Substitutions in a minibinder against ribonuclease VapC

The target was ribonuclease VapC from Coriobacteriaceae.

Target sequence: MTDPKRNNVLRLLLDTNIWLDYFLARSTHHAVVDTLIASAANREDIALYVTSLSLKDIAYQLAAQMQADVRRSGKRVDENSASAAREVAWGCVRNVLEKAIVLPIGYDEVLRAFTFKPLHDDLEDDLVLGAMEASGVAVLVTHDQKLAKHAEGICFTAEEALALLDGRG

Starting binder sequence: SRREPTPEFEEAFERLKRAVADGDERGAFEAAREALKLDKDILSAMGLRYFSSLGDPEFMIAFFEAYGSAGRDVER

Predicted complex (target, then binder):
């Protein structure tokens, strides 16, 4: 007889840089992030999340990074390359949406962010924390050590998150 | 369950990688066109991940050229 499941889905919010590490294969964290996302995609007991703020930053930073790579080659970024970079970034965002649920950042999440200011005086990070509190998502995957110091118990590196997945199964 | 690339897409993507490596502009366009019709979002993610892993930015440029040209063609 199997044990009845209760609230058995592990819910992980991946920050912007985790998603960037997923798409930018030269990142030092790419391999562990790729494994984490692939493992989560194959399991019904794992749910991935992304904030609406992160989607904007993912698209912008991927396009900027792709254009920076073109400039490093000694070539100028022309209209066709810039347009392609934007279209690739849009496609990458859609790929994120196939893997993750969007957490909203609305008025309630903004109000909650103010409660975190004494703990961590960074509005952007506090908006993320507010979104997590409002949604009940208790795990943030990040390599930001400054945030991790102020939000102990909820911040996990990609390696630590992967260990959580392995321990469940 | 997460959607995986089809064998048809993987074949088109392998042709794209080869055409870009060879400087074969026409082949890259044709392969990108096929891949876009099959799954634009997978091509975007896989293309970026693969071509960003290479040490020579010329390959990323060739991917952008093929992707952009093929995208305009598919939309017509």
């Amino acid at each position: 007889m199997t044990d009845p499941k209760r609230n058995n889905v592990l819910r992980l919010l991946l920050d912007t840089n985790i998603w960037l590490d997923y798409f930018l294969a030269r990142s030092t964290h790419h391999a562990v992030v790729d494994t984490l996302i692939a493992s989560a995609a194959n399991r019904e007991d794992i749910a991935l999340y992304v904030t609406s703020l992160s989607l904007k930053d993912i698209a912008y930073q991927l396009a900027a990074q792709m254009q920076a790579d073109v400039r490093r080659s000694g070539k100028r970024v022309d209209e066709n390359s810039a347009s392609a970079a934007r279209e690739v970034a849009w496609g990458c965002v859609r790929n994120v949406l196939e893997k993750a649920i969007v957490l909203p950042i609305g008025y309630d999440e903004v109000l909650r962010a103010f409660t975190f200011k004494p703990l961590h005086d960074d509005l952007e990070d506090d908006l993320v924390l507010g979104a997590m509190e409002a949604s009940g998502v208790a795990v943030l995957v990040t390599h930001d050590q400054k945030l991790a110091k102020h939000a102990e118990g909820i911040c996990f590196t990609a390696e630590e998150a992967l260990a959580l997945l392995d321990g469940r199964g | 369950s997460r959607r995986e690339p089809t064998p048809e897409f993987e074949e088109a993507f392998e042709r794209l990688k080869r055409a870009v490596a060879d400087g074969d502009e026409r082949g890259a366009f044709e392969a990108a066109r096929e891949a876009l019709k099959l799954d634009k979002d997978i091509l975007s993610a896989m293309g970026l991940r693969y071509f960003s892993s290479l040490g020579d930015p010329e390959f990323m440029i060739a991917f952008f050229e093929a992707y952009g040209s093929a995208g305009r063609d598919v939309e017509r």

All structures and effects on binding described here were predicted by computation, not measured.

Round 1. A45H was computed to be favorable and became the parent sequence. In binder helix 3, the alanine had rested against target F23 and N95. Histidine kept both contacts, reached target C92 and hydrogen-bonded to N95. A few contacts shifted elsewhere, but the likeliest source of the gain was a ring that filled more space while offering a polar partner to the asparagine.

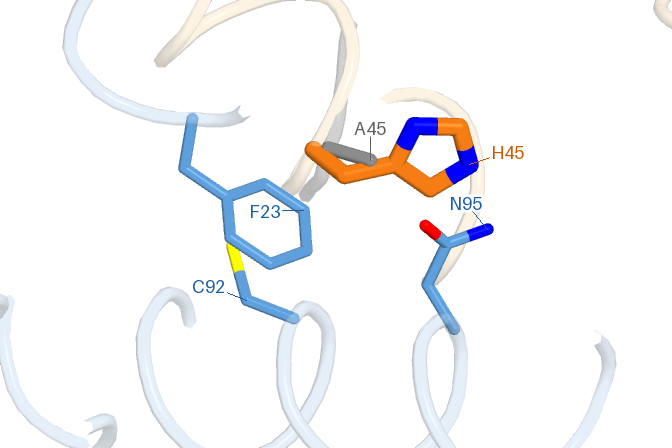
A45H beside target F23, C92 and N95, with the old side chain gray, the new one orange and target residues blue. The close-ups each come from a single predicted structure, whose polar contacts are dashed; the discussion ignores those that don't recur across predictions.

Round 2. R49M reduced predicted binding. The arginine, also in helix 3, had lain against target Y22 and F23, hydrogen-bonded to the Y22 backbone and formed a salt bridge with target D34. The variant could not be placed reliably, perhaps because methionine, though long enough to pack, could replace neither polar interaction.

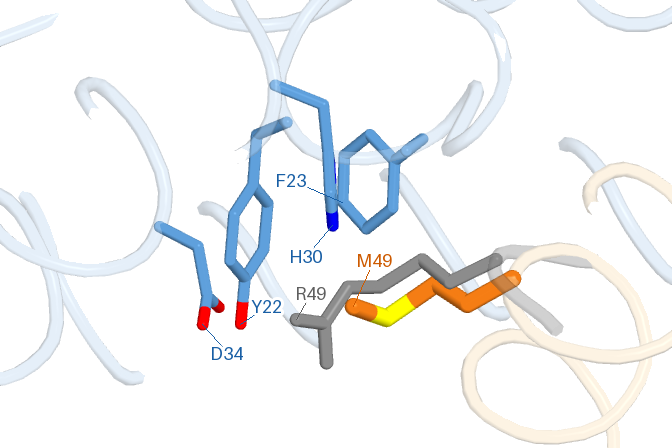
R49M with target Y22, F23, H30 and D34.

Round 3. With H45N, predicted binding was sharply reduced, and no dependable bound arrangement emerged. Asparagine can form hydrogen bonds, so polarity alone seemed insufficient to replace the histidine ring against target F23, C92 and N95.

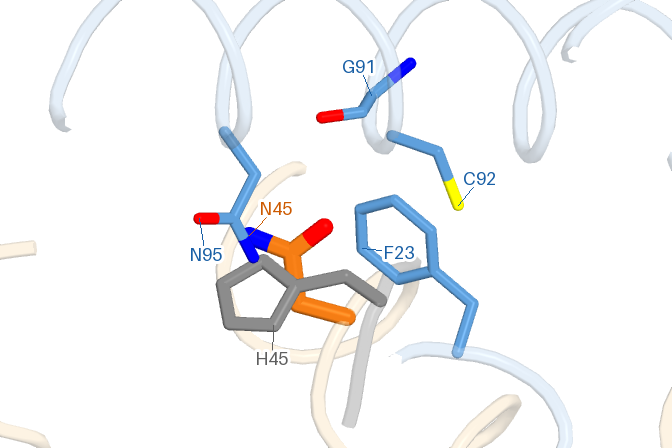
H45N with target F23, G91, C92 and N95.

Round 4. R2I greatly improved predicted binding and was carried forward. In the binder's N-terminal loop, the arginine had touched target A41 and K99. Isoleucine kept these and added target E98, while binder D41 gained a contact with target G91. A compact hydrophobic group probably suited the alanine and the aliphatic parts of the two charged side chains, and it also removed a positive charge from beside K99.

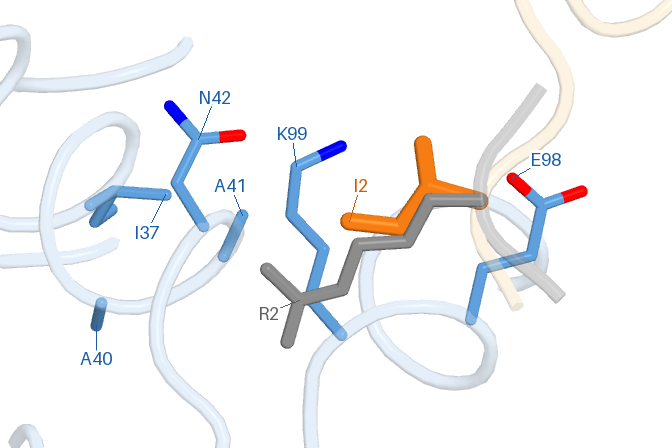
R2I among target I37, A41, E98 and K99.

Round 5. D41P was computed to be strongly unfavorable. The aspartate had contacted target G91 and R94, forming a salt bridge with the latter, whereas the variant had no well-defined position on the target. Proline removed the charge and may also have distorted helix 3; the two effects could not be separated.

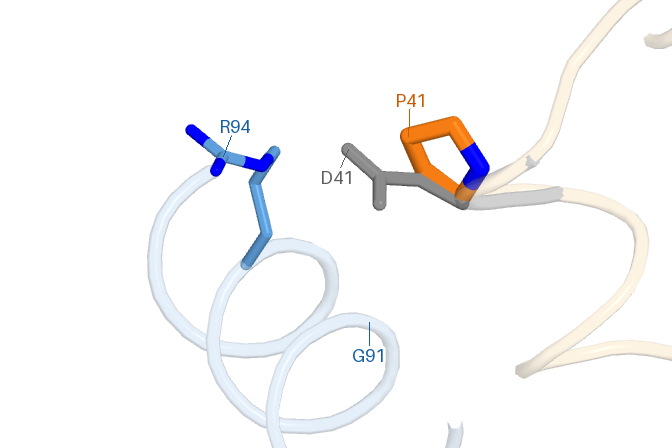
D41P laid onto the parent's pose, with target G91 and R94.

Round 6. R49S reduced predicted binding by a wide margin and left the binder's placement uncertain. Serine was presumably too short to cover target Y22 and F23, and it had no charge to offer target D34. Methionine's milder penalty, although on an earlier parent sequence, suggested that both length and charge counted here.

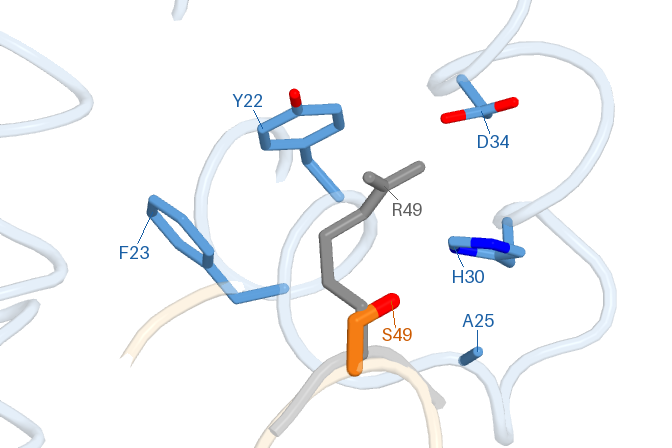
R49S with target Y22, F23, A25, H30 and D34.

Round 7. After E65D, predicted binding was essentially unchanged, and the parent sequence was retained. Shortening this helix 4 side chain exchanged a salt bridge with target K75 for a hydrogen bond to target S81, apparently an even trade.

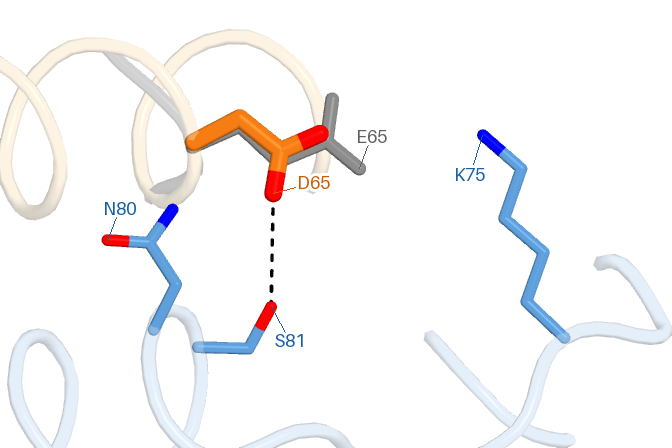
E65D near target K75, N80 and S81.

Round 8. H45E was computed to be highly unfavorable. Glutamate still touched target F23 and hydrogen-bonded to target N95, and it even added packing and a hydrogen bond with target Y22. However, the contact with target C92 disappeared. Binder D41 also left target G91 and lay near target E98, while binder K40 lay near target R94. These like-charge pairings, together with the cost of partly burying a carboxylate, may have outweighed the extra bond.

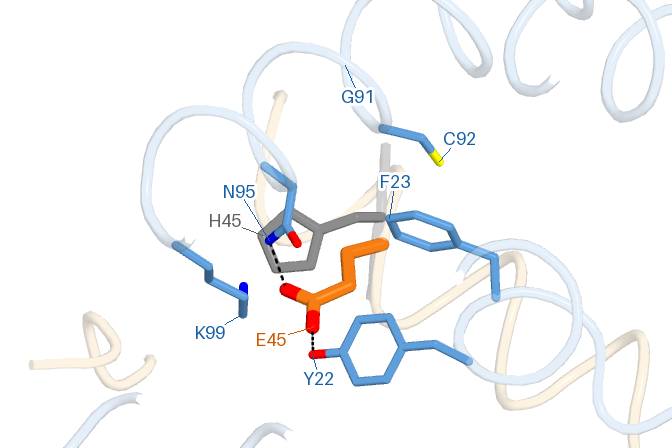
H45E with target Y22, F23, C92 and N95.

Round 9. Predicted binding was reduced by K40F. The helix 3 lysine had packed against target E87 and formed a salt bridge with it; phenylalanine lay against target R94 instead, and the binder shifted. Binder D41 moved its packing from target G91 and R94 to N95 and E98, and binder I2 lost target E98. The original charge pair had probably helped hold the helix in register.

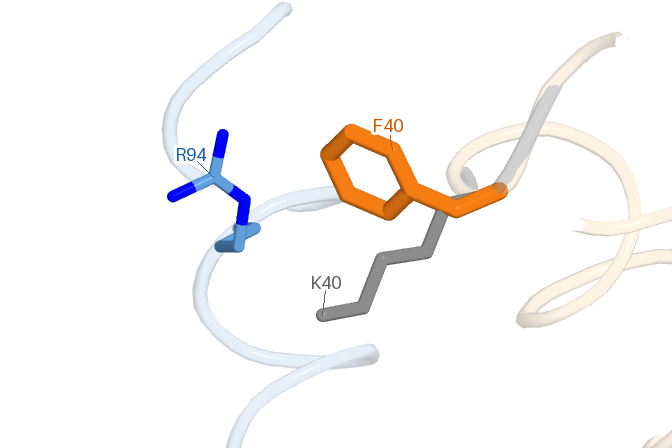
K40F beside target R94, with the parent laid onto the variant's pose.

Round 10. H45L brought a large reduction in predicted binding. Leucine touched target F23 and N95 but lacked both the hydrogen bond and the contact with target C92. The like-charge pairings of round 8 reappeared, and several other contacts were lost. With alanine, asparagine, glutamate and leucine all trailing histidine, the site appeared to prefer its combination of ring shape and hydrogen bonding.

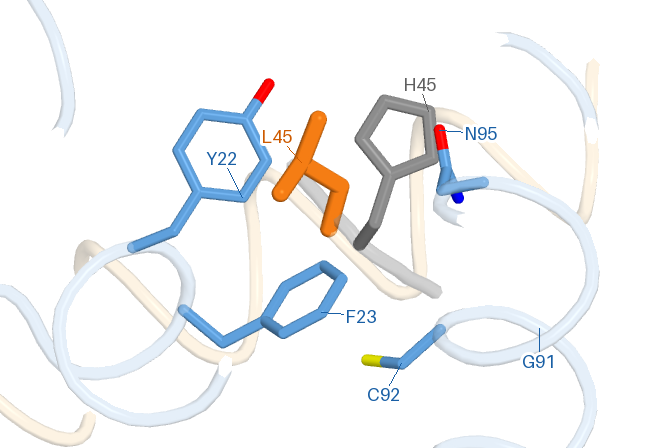
H45L with target Y22, F23, C92 and N95.

Round 11. F63Q was computed to be very unfavorable. The phenylalanine in helix 4 had leaned on target V88, and the glutamine variant gave no trustworthy complex. That contact alone hardly explained so large an effect, although the ring may also have supported the binder's own fold.

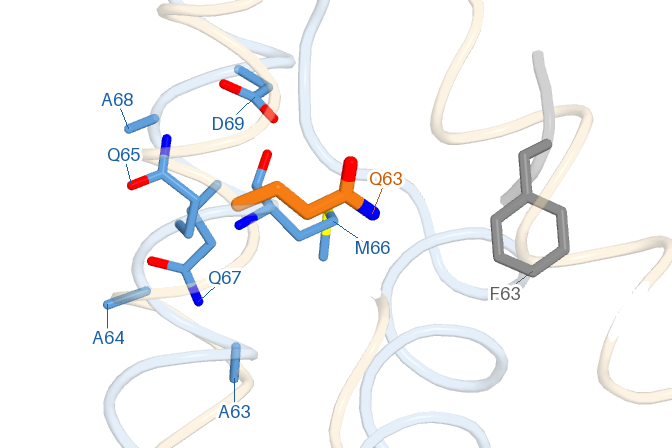
F63Q laid onto the parent's pose, with target residues A63 through D69.

Round 12. S44L reduced predicted binding. The serine in helix 3 had fitted against target V88 and G91, and leucine added target C92. Elsewhere, binder R3 lost its salt bridge to target E98, binder I2 traded E98 for target A38, and the like-charge pairings of round 8 returned. A glycine lets a neighboring helix approach closely, so the larger side chain may have disturbed a snug fit.

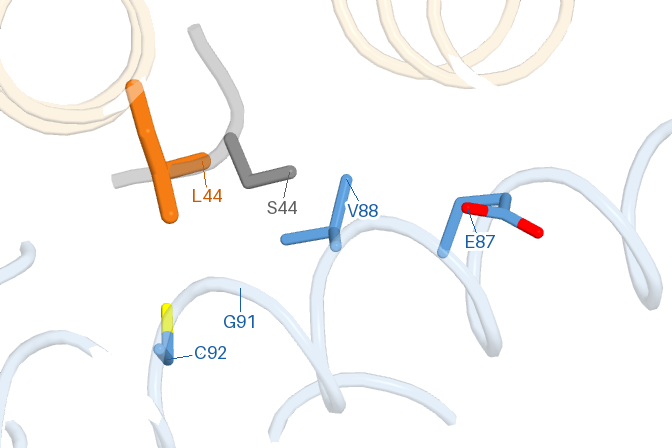
S44L facing target E87, V88, G91 and C92.

Round 13. With I61A, predicted binding was improved, and the substitution joined the parent sequence. Isoleucine had contacted target D69 and V70, whereas alanine touched only V70. Along the same helix 4, binder P57 gained target S73, binder M60 picked up target D69, and binder E65 exchanged its salt bridge with target K75 for a hydrogen bond to target N80. Removing bulk plausibly let the helix settle more comfortably.

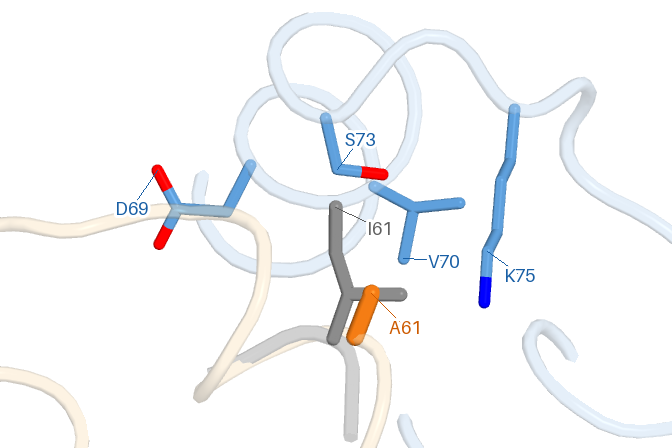
I61A with target D69, V70, S73 and K75.

Round 14. A61K was computed to be strongly unfavorable, and the binder could no longer be positioned with confidence. Where alanine had sat against target V70, a long, charged side chain probably crowded the interface, and nearby target K75 may have repelled it.

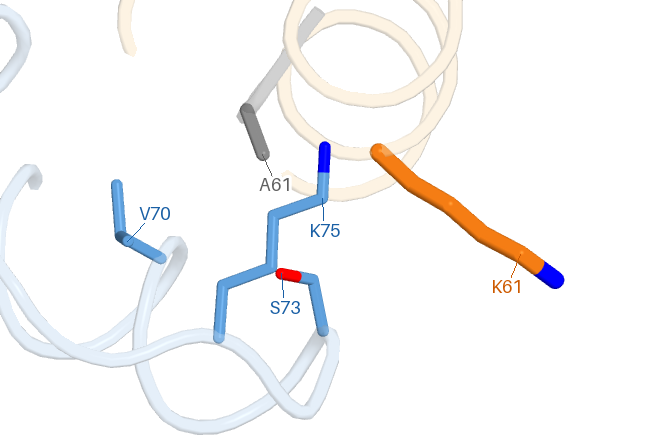
A61K laid onto the parent's pose, with target V70, S73 and K75.

Round 15. F64L was computed to be favorable and was kept. In helix 4, phenylalanine had contacted target M66, A84 and V88. Leucine retained the first two, and binder F63 took up contact with V88, while binder L48 lost target L24. The contacts did not clearly account for the gain, though a smaller hydrophobic side chain may have fitted this patch more easily.

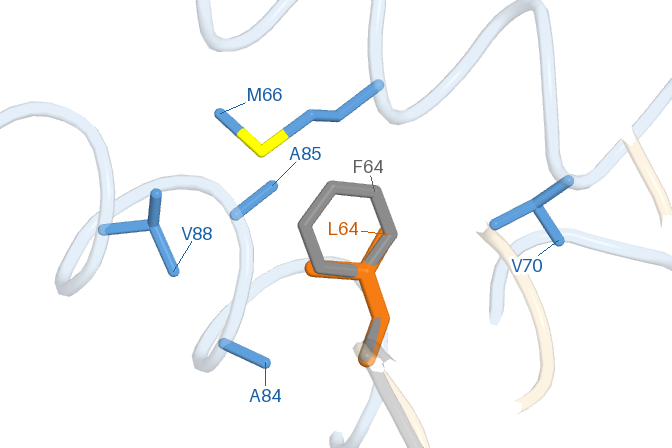
F64L among target M66, V70, A84, A85 and V88.

Round 16. Predicted binding was greatly reduced by S53L. This helix 3 serine had only grazed target A25, yet the leucine variant yielded no reliable binding mode. There may have been too little room for it, but so slight a contact left the cause unresolved.

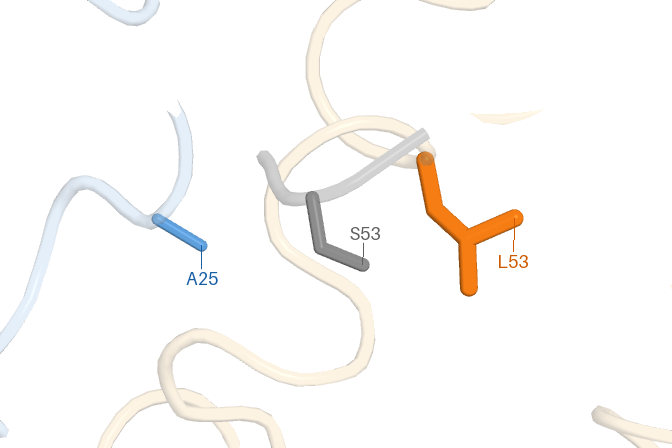
S53L laid onto the parent's pose, beside target A25.

The best design of the series was the round 15 variant, R2I+A45H+I61A+F64L. Its predicted binding was much improved over the start, and its interface was modelled with confidence.

Final binder sequence: SIREPTPEFEEAFERLKRAVADGDERGAFEAAREALKLDKDILSHMGLRYFSSLGDPEFMAAFLEAYGSAGRDVER

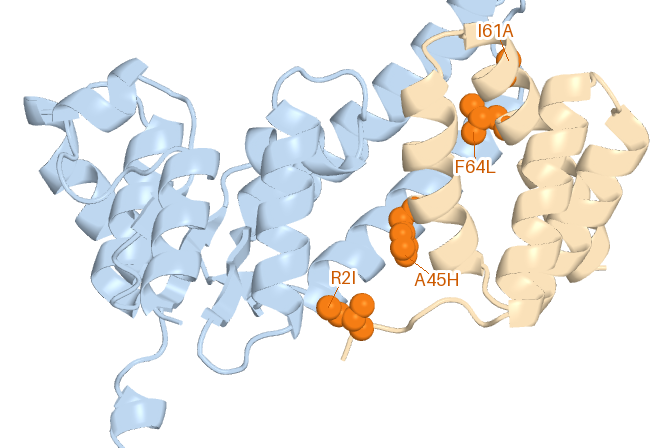
The final complex, with the target pale blue, the binder pale orange and side chains that differ from the start as orange spheres.

Taken together, the predictions favored a binder whose helix 3 combined close packing with specific polar contacts. Histidine was preferred at binder position 45, against target F23, C92 and N95, and arginine at 49, spanning target Y22, F23 and D34. Binder K40 and D41 supplied charges complementary to target E87 and R94. Binder L48, which was never varied, covered the hydrophobic surface of target L62, M66, V88 and C92.

Around that helix, the predictions favored nonpolar side chains of the appropriate size: isoleucine at binder position 2 beside target A41 and K99, alanine at 61 against target V70, phenylalanine at 63 on target V88, and leucine at 64 against target M66 and A84. Either acidic residue served at binder position 65. They argued against replacing the binder's small residues at 44, 53 and 61 with bulky ones, removing the charges at 40 and 49, and introducing proline at 41 or glutamine at 63.